A minibinder for an archaeal UspA domain

The target is a UspA domain-containing protein from Thermoplasmata.

Target sequence: MKILIAYDGSDSSKKAVELVSKIVKSGDEVVLLTVIPAELLSSTFTKMLLPTIDLSSVAKDSSFKERAEETLREAAKKIENKVAKVETVVETGDPADEILVTAKSKACDLIVVGYKGYGREGRFLIGSVTDKVVRHAYCSVMVVR

Starting binder sequence: GLPRMTRKQLSAAHWALNQIFLALPHIEDPAEVRRLIPSLRSHLDNLEAIAVREGEPGIAESVRDLKRKLAEFDREFRAANN

The predicted pose of the binder on its target:
Amino acid sequence: MKILIAYDGSDSSKKAVELVSKIVKSGDEVVLLTVIPAELLSSTFTKMLLPTIDLSSVAKDSSFKERAEETLREAAKKIENKVAKVETVVETGDPADEILVTAKSKACDLIVVGYKGYGREGRFLIGSVTDKVVRHAYCSVMVVR
Amino acid sequence: GLPRMTRKQLSAAHWALNQIFLALPHIEDPAEVRRLIPSLRSHLDNLEAIAVREGEPGIAESVRDLKRKLAEFDREFRAANN
Repeated sequence: MKILIAYDGSDSSKKAVELVSKIVKSGDEVVLLTVIPAELLSSTFTKMLLPTIDLSSVAKDSSFKERAEETLREAAKKIENKVAKVETVVETGDPADEILVTAKSKACDLIVVGYKGYGREGRFLIGSVTDKVVRHAYCSVMVVR
Repeated sequence: GLPRMTRKQLSAAHWALNQIFLALPHIEDPAEVRRLIPSLRSHLDNLEAIAVREGEPGIAESVRDLKRKLAEFDREFRAANN
């Protein structure tokens, strides 16, 4: 089975990796995907968001791609000894669209996403990325809390 | 005032600030961490305010959650590096 895990280093994505690591078999393959939101390519938006944060102190070459690659390598270490193959992928674009496109292009049998979003009165709401993935996926989707 | 932001821009900003937060434990120089924590908190405060104004309660809750995690990290960091 080929499993795509959408991973950003959040608690829900870490839980997703942990859960998958407990259910995988040695013949399975895993794709770990991080999507850099396309909005961050705008220098105007980035300058508005991060005017006082020097990204060089948090990643070599001051790029979100370098940071994402490091995060994915850390996650891969938790699974790579349990499966036939782990592939790390960094894409830039709309998170839901890139998850769907990558899963299809990699011929994944399962997409694993974290549960994101909070509702009023302490209830959790499905995040917009997760909702779009569930609605449009060509394969099974696992939502991890 | 604070800038206007679309839902996609709010989500992207939250993602970026989360990545910076996740990098904090990997910074070797404690002086750099001390400088980054108040800057990151300020950006999160601003982003929360924008999310509320723009009618995005889900993003505002996600930002508040990240603010809580930063406060916990700050306490642990100060205890370890007093």

All structures and outcomes here are computed rather than measured, and real binding may differ.

The first trial combines A12->G, L22->I, R35->E and L36->F, which together are predicted to disfavor binding strongly. The variant has no reliable bound arrangement. Of the replaced residues, only A12, on the binder's first helix, is well engaged, nestling among target P37, E39, L40 and F45. Glycine removes its methyl group, a plausible but unisolated cause. The starting design remains the incumbent, the best design so far.

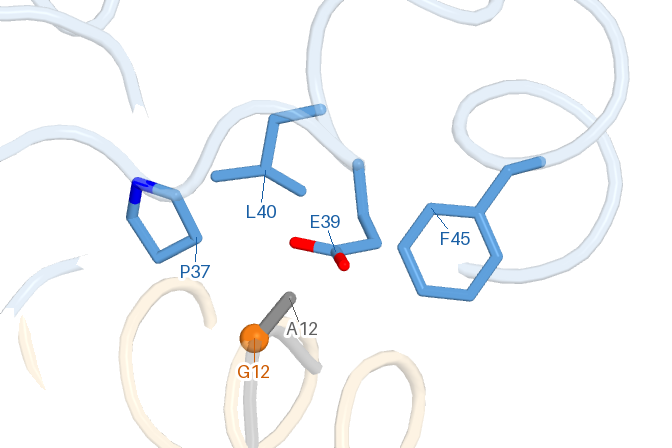
A12->G overlaid on the starting pose, with the old side chain gray, the new residue orange, and target P37, E39, L40 and F45 blue. These views use one predicted model apiece and draw its polar contacts as dashes; the text goes by what most predictions agree on, which may be fewer bonds.

Following D65->N, predicted binding is essentially unaltered. Neither the acid nor the amide keeps a contact with the target from this third-helix position, which may explain the indifference to charge. The edit is not kept.

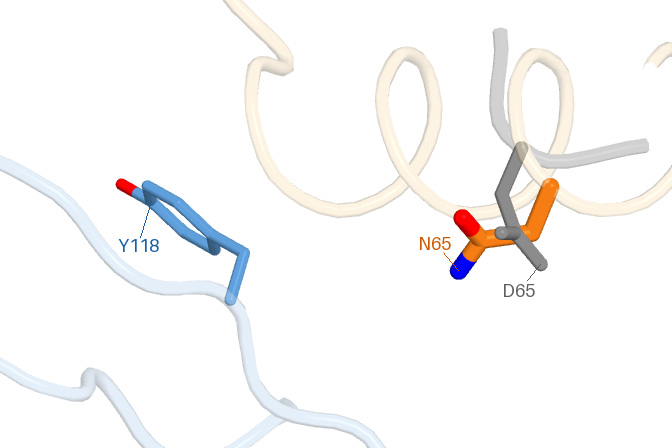
D65->N with target Y118.

The variant carrying M5->F, E32->L and E61->D underperforms the incumbent in modelled binding and is dropped. In the binder's opening loop, M5 rests on target F45, whereas phenylalanine lies against target M48 and L49. The other positions have marginal contacts at most, so the flexible methionine may simply fit this patch better than a rigid ring.

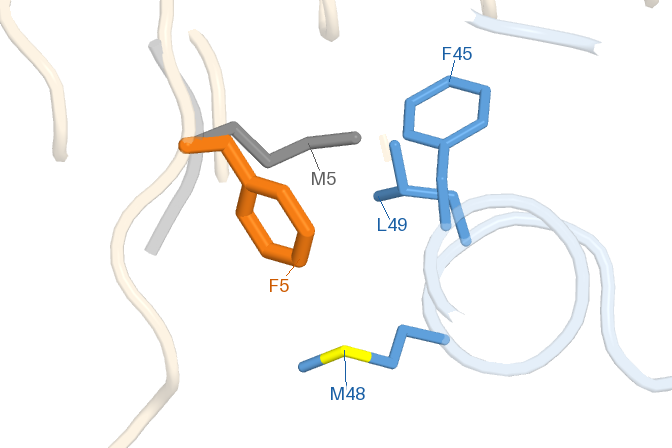
M5->F with target F45, M48 and L49.

With S11->G introduced, predicted affinity rises, and the variant becomes the incumbent. Neither residue at this first-helix position holds a contact with the target, but binder W15, one turn along, now reaches target T34. Removing the side chain may let the helix settle differently, though no direct contact explains the gain.

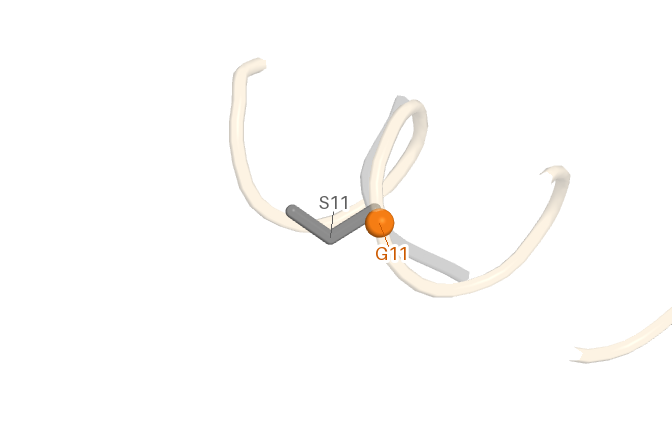
S11->G, with no target residue near enough to draw.

Taken together, A13->E, L22->I and I27->V are expected to disfavor binding heavily, and no dependable complex emerges. Binder A13 lies against target L49, so glutamate would bring a charge to a nonpolar surface. The other edits, near target G9 and target S57 and V58 respectively, may also contribute. None is kept.

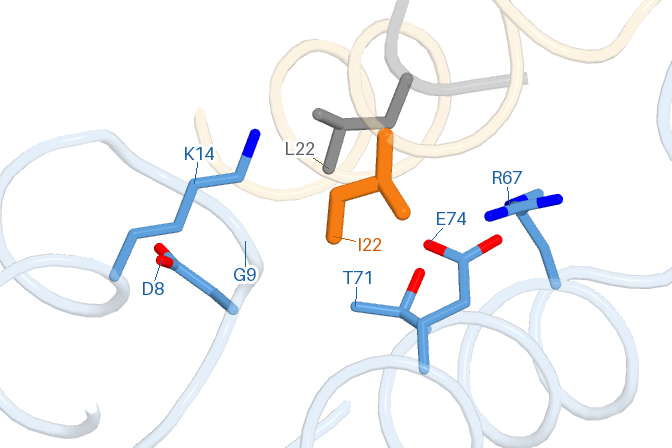
L22->I overlaid on the incumbent's pose, with target G9, K14, R67 and T71.

Following R7->Y, L22->V and L36->E, computed binding is greatly reduced, and the incumbent stands. The tyrosine gains a hydrogen bond to target S128, and position 22 shifts from target G9 to target R67. On the second helix, glutamate gives up the leucine's contact with target I53, while binder I20 loses target L50 and I53. Erosion of this hydrophobic cluster probably outweighs the new contacts.

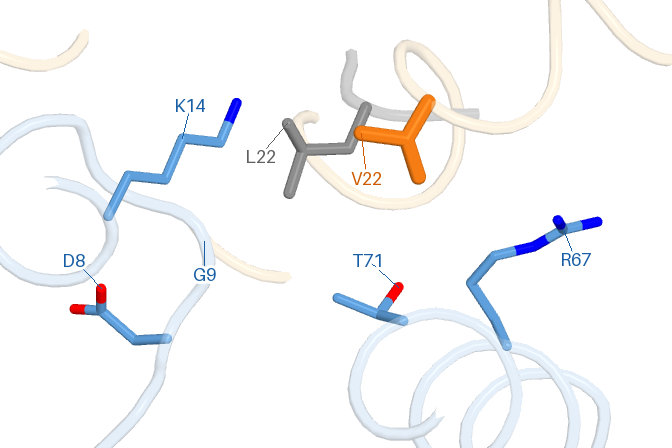
L22->V with target D8, G9 and R67.

The Q9->N, R35->N and S39->I variant falls far short of the incumbent in predicted binding. Shortened by one methylene, binder residue 9 no longer reaches target F45. Residue 39 trades a hydrogen bond with target T52 for packing against target I53, and residue 35 has little to lose. Binder A16 also parts from target L40, suggesting a disturbance beyond the edited sites.

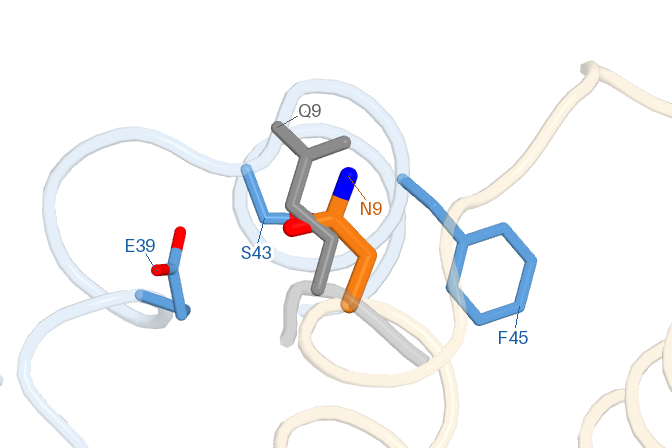
Q9->N with target E39, S43 and F45.

With K8->Y, A12->L and E32->Q introduced, modelled affinity falls steeply, and the binder cannot be placed with confidence. Tyrosine cannot reproduce the salt bridge from K8 to target D94, and leucine probably crowds the site that holds A12. The edits are discarded.

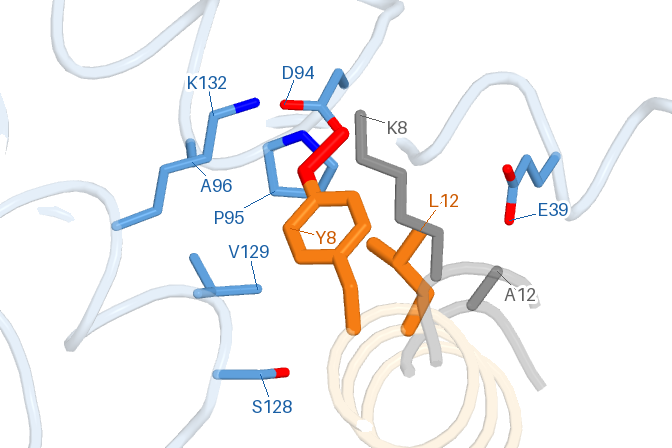
A12->L and K8->Y with target residues including E39 and D94.

As a set, Q19->L, L22->K and E61->Y are predicted to weaken binding sharply and are not kept. Binder Q19 hydrogen-bonds to target T71 and the backbone of target D8; leucine retains its packing on target F64 but can form neither bond. The new lysine sits near target K14, where repulsion is likely, and residue 61 leaves target Y118. Each could carry part of the cost.

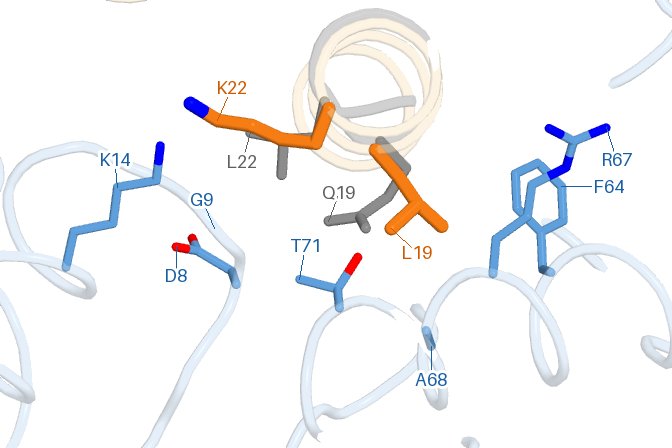
Q19->L and L22->K with target D8, K14, F64 and T71.

Following L36->F alone, predicted binding is reduced, so leucine stays. The ring lies on target L55 and V58 instead of target I53. Meanwhile binder A23 loses target V58 and R67, and binder S39 loses its hydrogen bond to target T52. The larger side chain seems to win its contacts at its neighbors' expense.

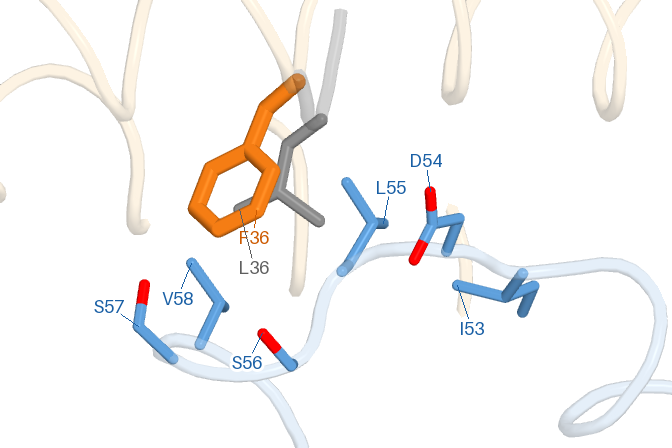
L36->F with target I53, L55 and V58.

The variant with A12->G, L22->V, A23->E and D65->N trails the incumbent by a wide margin in computed binding, and its placement is uncertain. D65->N was neutral earlier, so the others are likelier causes. Glycine again strips the methyl from position 12, while glutamate puts a long, charged group where A23 fits against target V58 and R67.

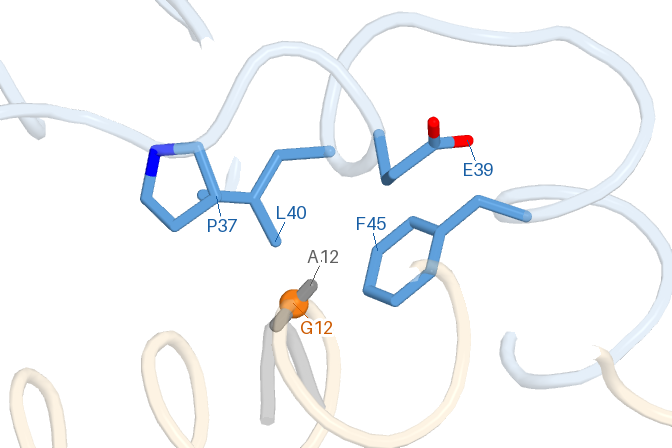
A12->G with target P37, E39, L40 and F45.

With A12->S, Q19->K, I20->F and H26->L introduced, expected affinity drops sharply, leaving no trustworthy complex to inspect. All four alter engaged residues: the closely packed A12, the hydrogen-bonding Q19, I20 on the target's hydrophobic loop, and H26, which bonds to target E74. Their effects cannot be separated, and the incumbent remains.

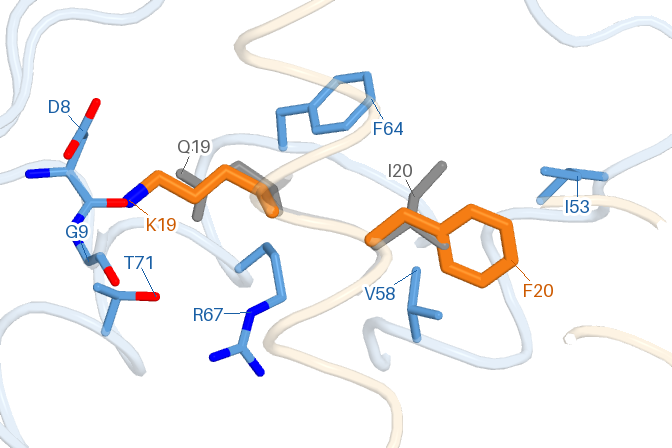
I20->F and Q19->K overlaid on the incumbent's pose, with target D8, I53, V58, F64 and T71.

Taken on its own, A12->L is predicted to disfavor binding severely and is rejected. This edit alone is enough to abolish a well-defined bound arrangement. Both residues are nonpolar, so size is the likely difficulty: the hollow formed by target P37, E39, L40 and F45 seems to admit a methyl group but not leucine's branched chain.

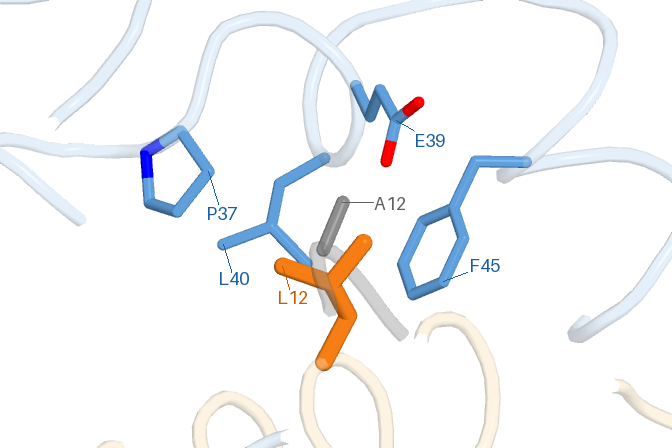
A12->L with target P37, E39, L40 and F45.

Following I20->F, S39->Y and E61->L, modelled binding is much reduced, and the incumbent holds. Binder I20 touches target L50, I53, L55 and V58, of which phenylalanine keeps only I53 and V58. Tyrosine forfeits the serine's hydrogen bond to target T52, while residue 61 still meets target Y118. Aromatic bulk at these binder positions appears to match the target loop poorly.

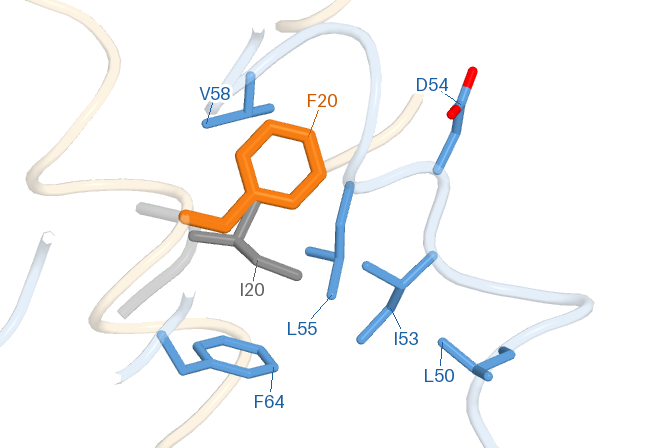
I20->F with target L50, I53, L55 and V58.

The N18->S variant underperforms the incumbent in predicted binding and is set aside. Asparagine on the first helix hydrogen-bonds to the backbone of target D8. Serine is also polar but makes no lasting contact, presumably because it is too short.

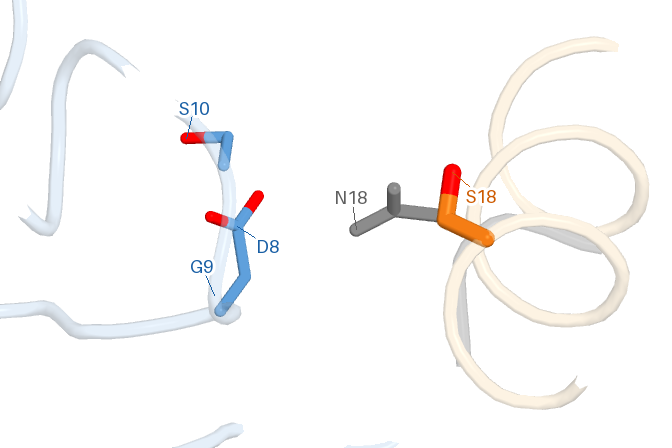
N18->S with target D8, G9 and S10.

With A13->G, N18->Y and H26->D introduced, computed affinity rises, and all three pass into the incumbent. Aspartate exchanges the histidine's hydrogen bond to target E74 for a salt bridge with target R67, although the like charge of E74 remains close. Tyrosine replaces the backbone bond at position 18 with packing against target S10, and glycine only grazes target F45 and L49. The salt bridge and ring contact plausibly repay these losses, but neither is tested alone.

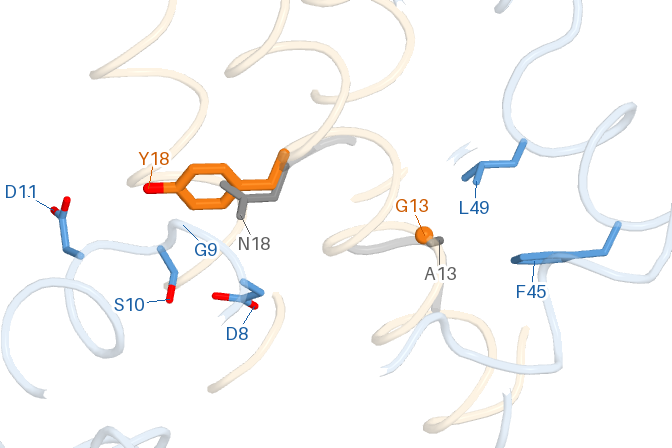
N18->Y and A13->G with target D8, S10, F45 and L49.

Taken together, A12->L, A16->R and I20->V are predicted to disfavor binding strongly, and no convincing pose results. A12->L has already had this effect by itself, so little can be learned about its companions, although arginine looks ill suited to the space A16 occupies against target L40 and F64. None is carried forward.

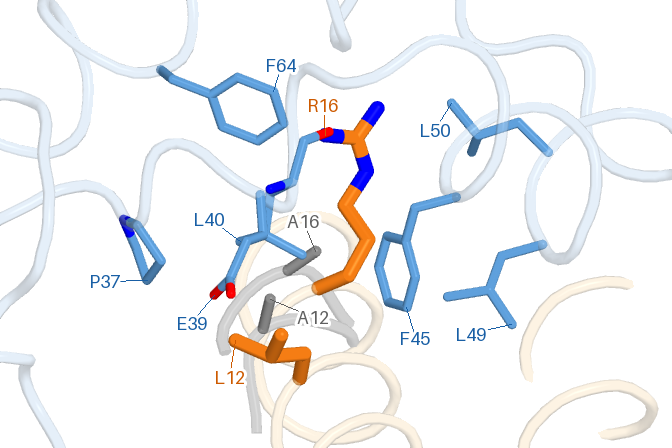
A16->R and A12->L with target P37, L40, F45 and F64.

Following R7->E, L17->Y, P38->A and H43->P, predicted binding is enhanced, and the variant becomes the incumbent. Tyrosine preserves the leucine's contact with target L50 and adds both packing and a backbone hydrogen bond at target L49. Glutamate bonds to target S128, while residue 38 stays out of the interface. Proline surrenders the histidine's contacts with target L50 through I53, but binder S39 and L40 now lean on target I53. The gain may come from this rearranged grip on the loop, from the glutamate's bond, or from both.

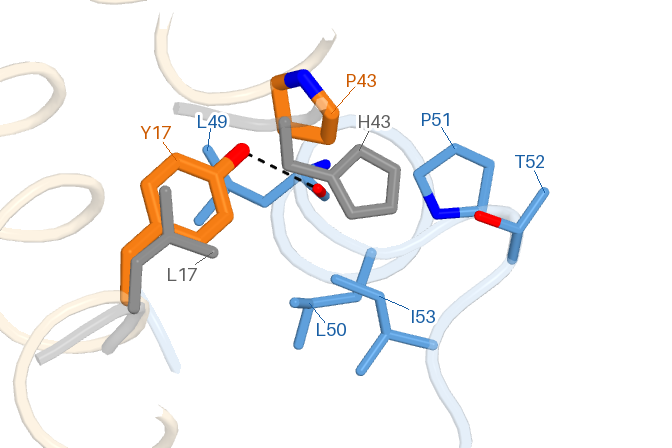
H43->P and L17->Y with target L49 through I53.

The variant bearing L36->N, L40->F, R64->I and K69->E lags far behind the incumbent in modelled binding. On the third helix, reversing the charge of K69 turns a salt bridge with target D11 into a likely repulsion. Phenylalanine also loses the contact that binder L40 makes with target I53. These seem the likelier causes, since binder residues 36 and 64 only skim the target beforehand.

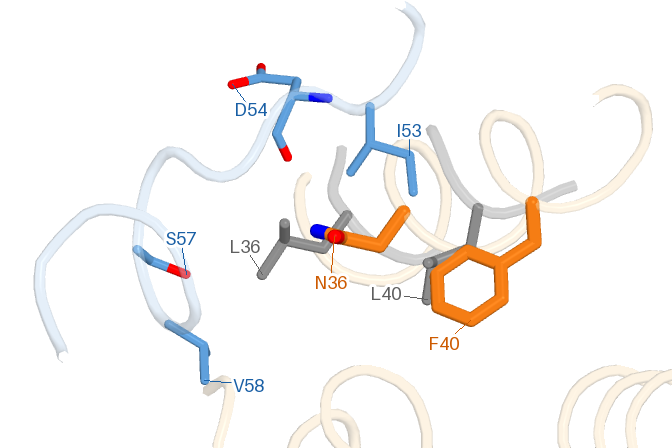
L36->N and L40->F with target I53, D54, S57 and V58.

The best design overall therefore carries R7->E, S11->G, A13->G, L17->Y, N18->Y, H26->D, P38->A and H43->P. It is predicted to bind far better than the starting design, with a confidently modelled interface.

Final binder sequence: GLPRMTEKQLGAGHWAYYQIFLALPDIEDPAEVRRLIASLRSPLDNLEAIAVREGEPGIAESVRDLKRKLAEFDREFRAANN

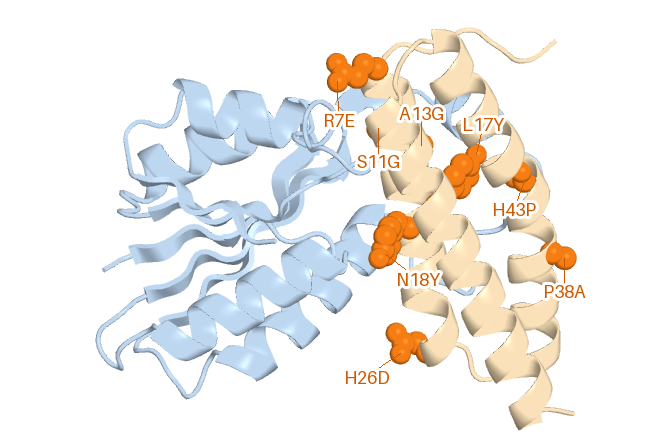
The final complex, with the target pale blue, the binder pale orange, and side chains that differ from the start as orange spheres.

For this target, the predictions favor a binder whose first helix carries most of the interface. The clearest preference is for alanine at binder position 12, where leucine alone is very costly and every combination containing glycine or serine also fares badly. Nearby, binder W15 and A16 cover target L40 and F64, and binder M5 and Q9 meet target F45. Glycine is preferred to serine at position 11. The target loop from L49 to V58 appears best served by aliphatic residues at binder positions 20, 36 and 40, alongside a tyrosine at 17 that can also bond to its backbone.

Around this core, the favored design matches polar partners: binder Q19 with the backbone of target D8, binder K8 and K69 with target D94 and D11 respectively, binder D26 with target R67, and binder E7 with target S128. Position 18 seems to need enough length to reach target residues 8 to 10. The predictions argue against added bulk at binder position 12, phenylalanine at 20, 36 or 40, and like charges facing target D11 or K14. The evidence is firmest at binder positions 11, 12, 18 and 36, where single edits isolate an effect; the rest is inferred from modelled contacts and combined edits.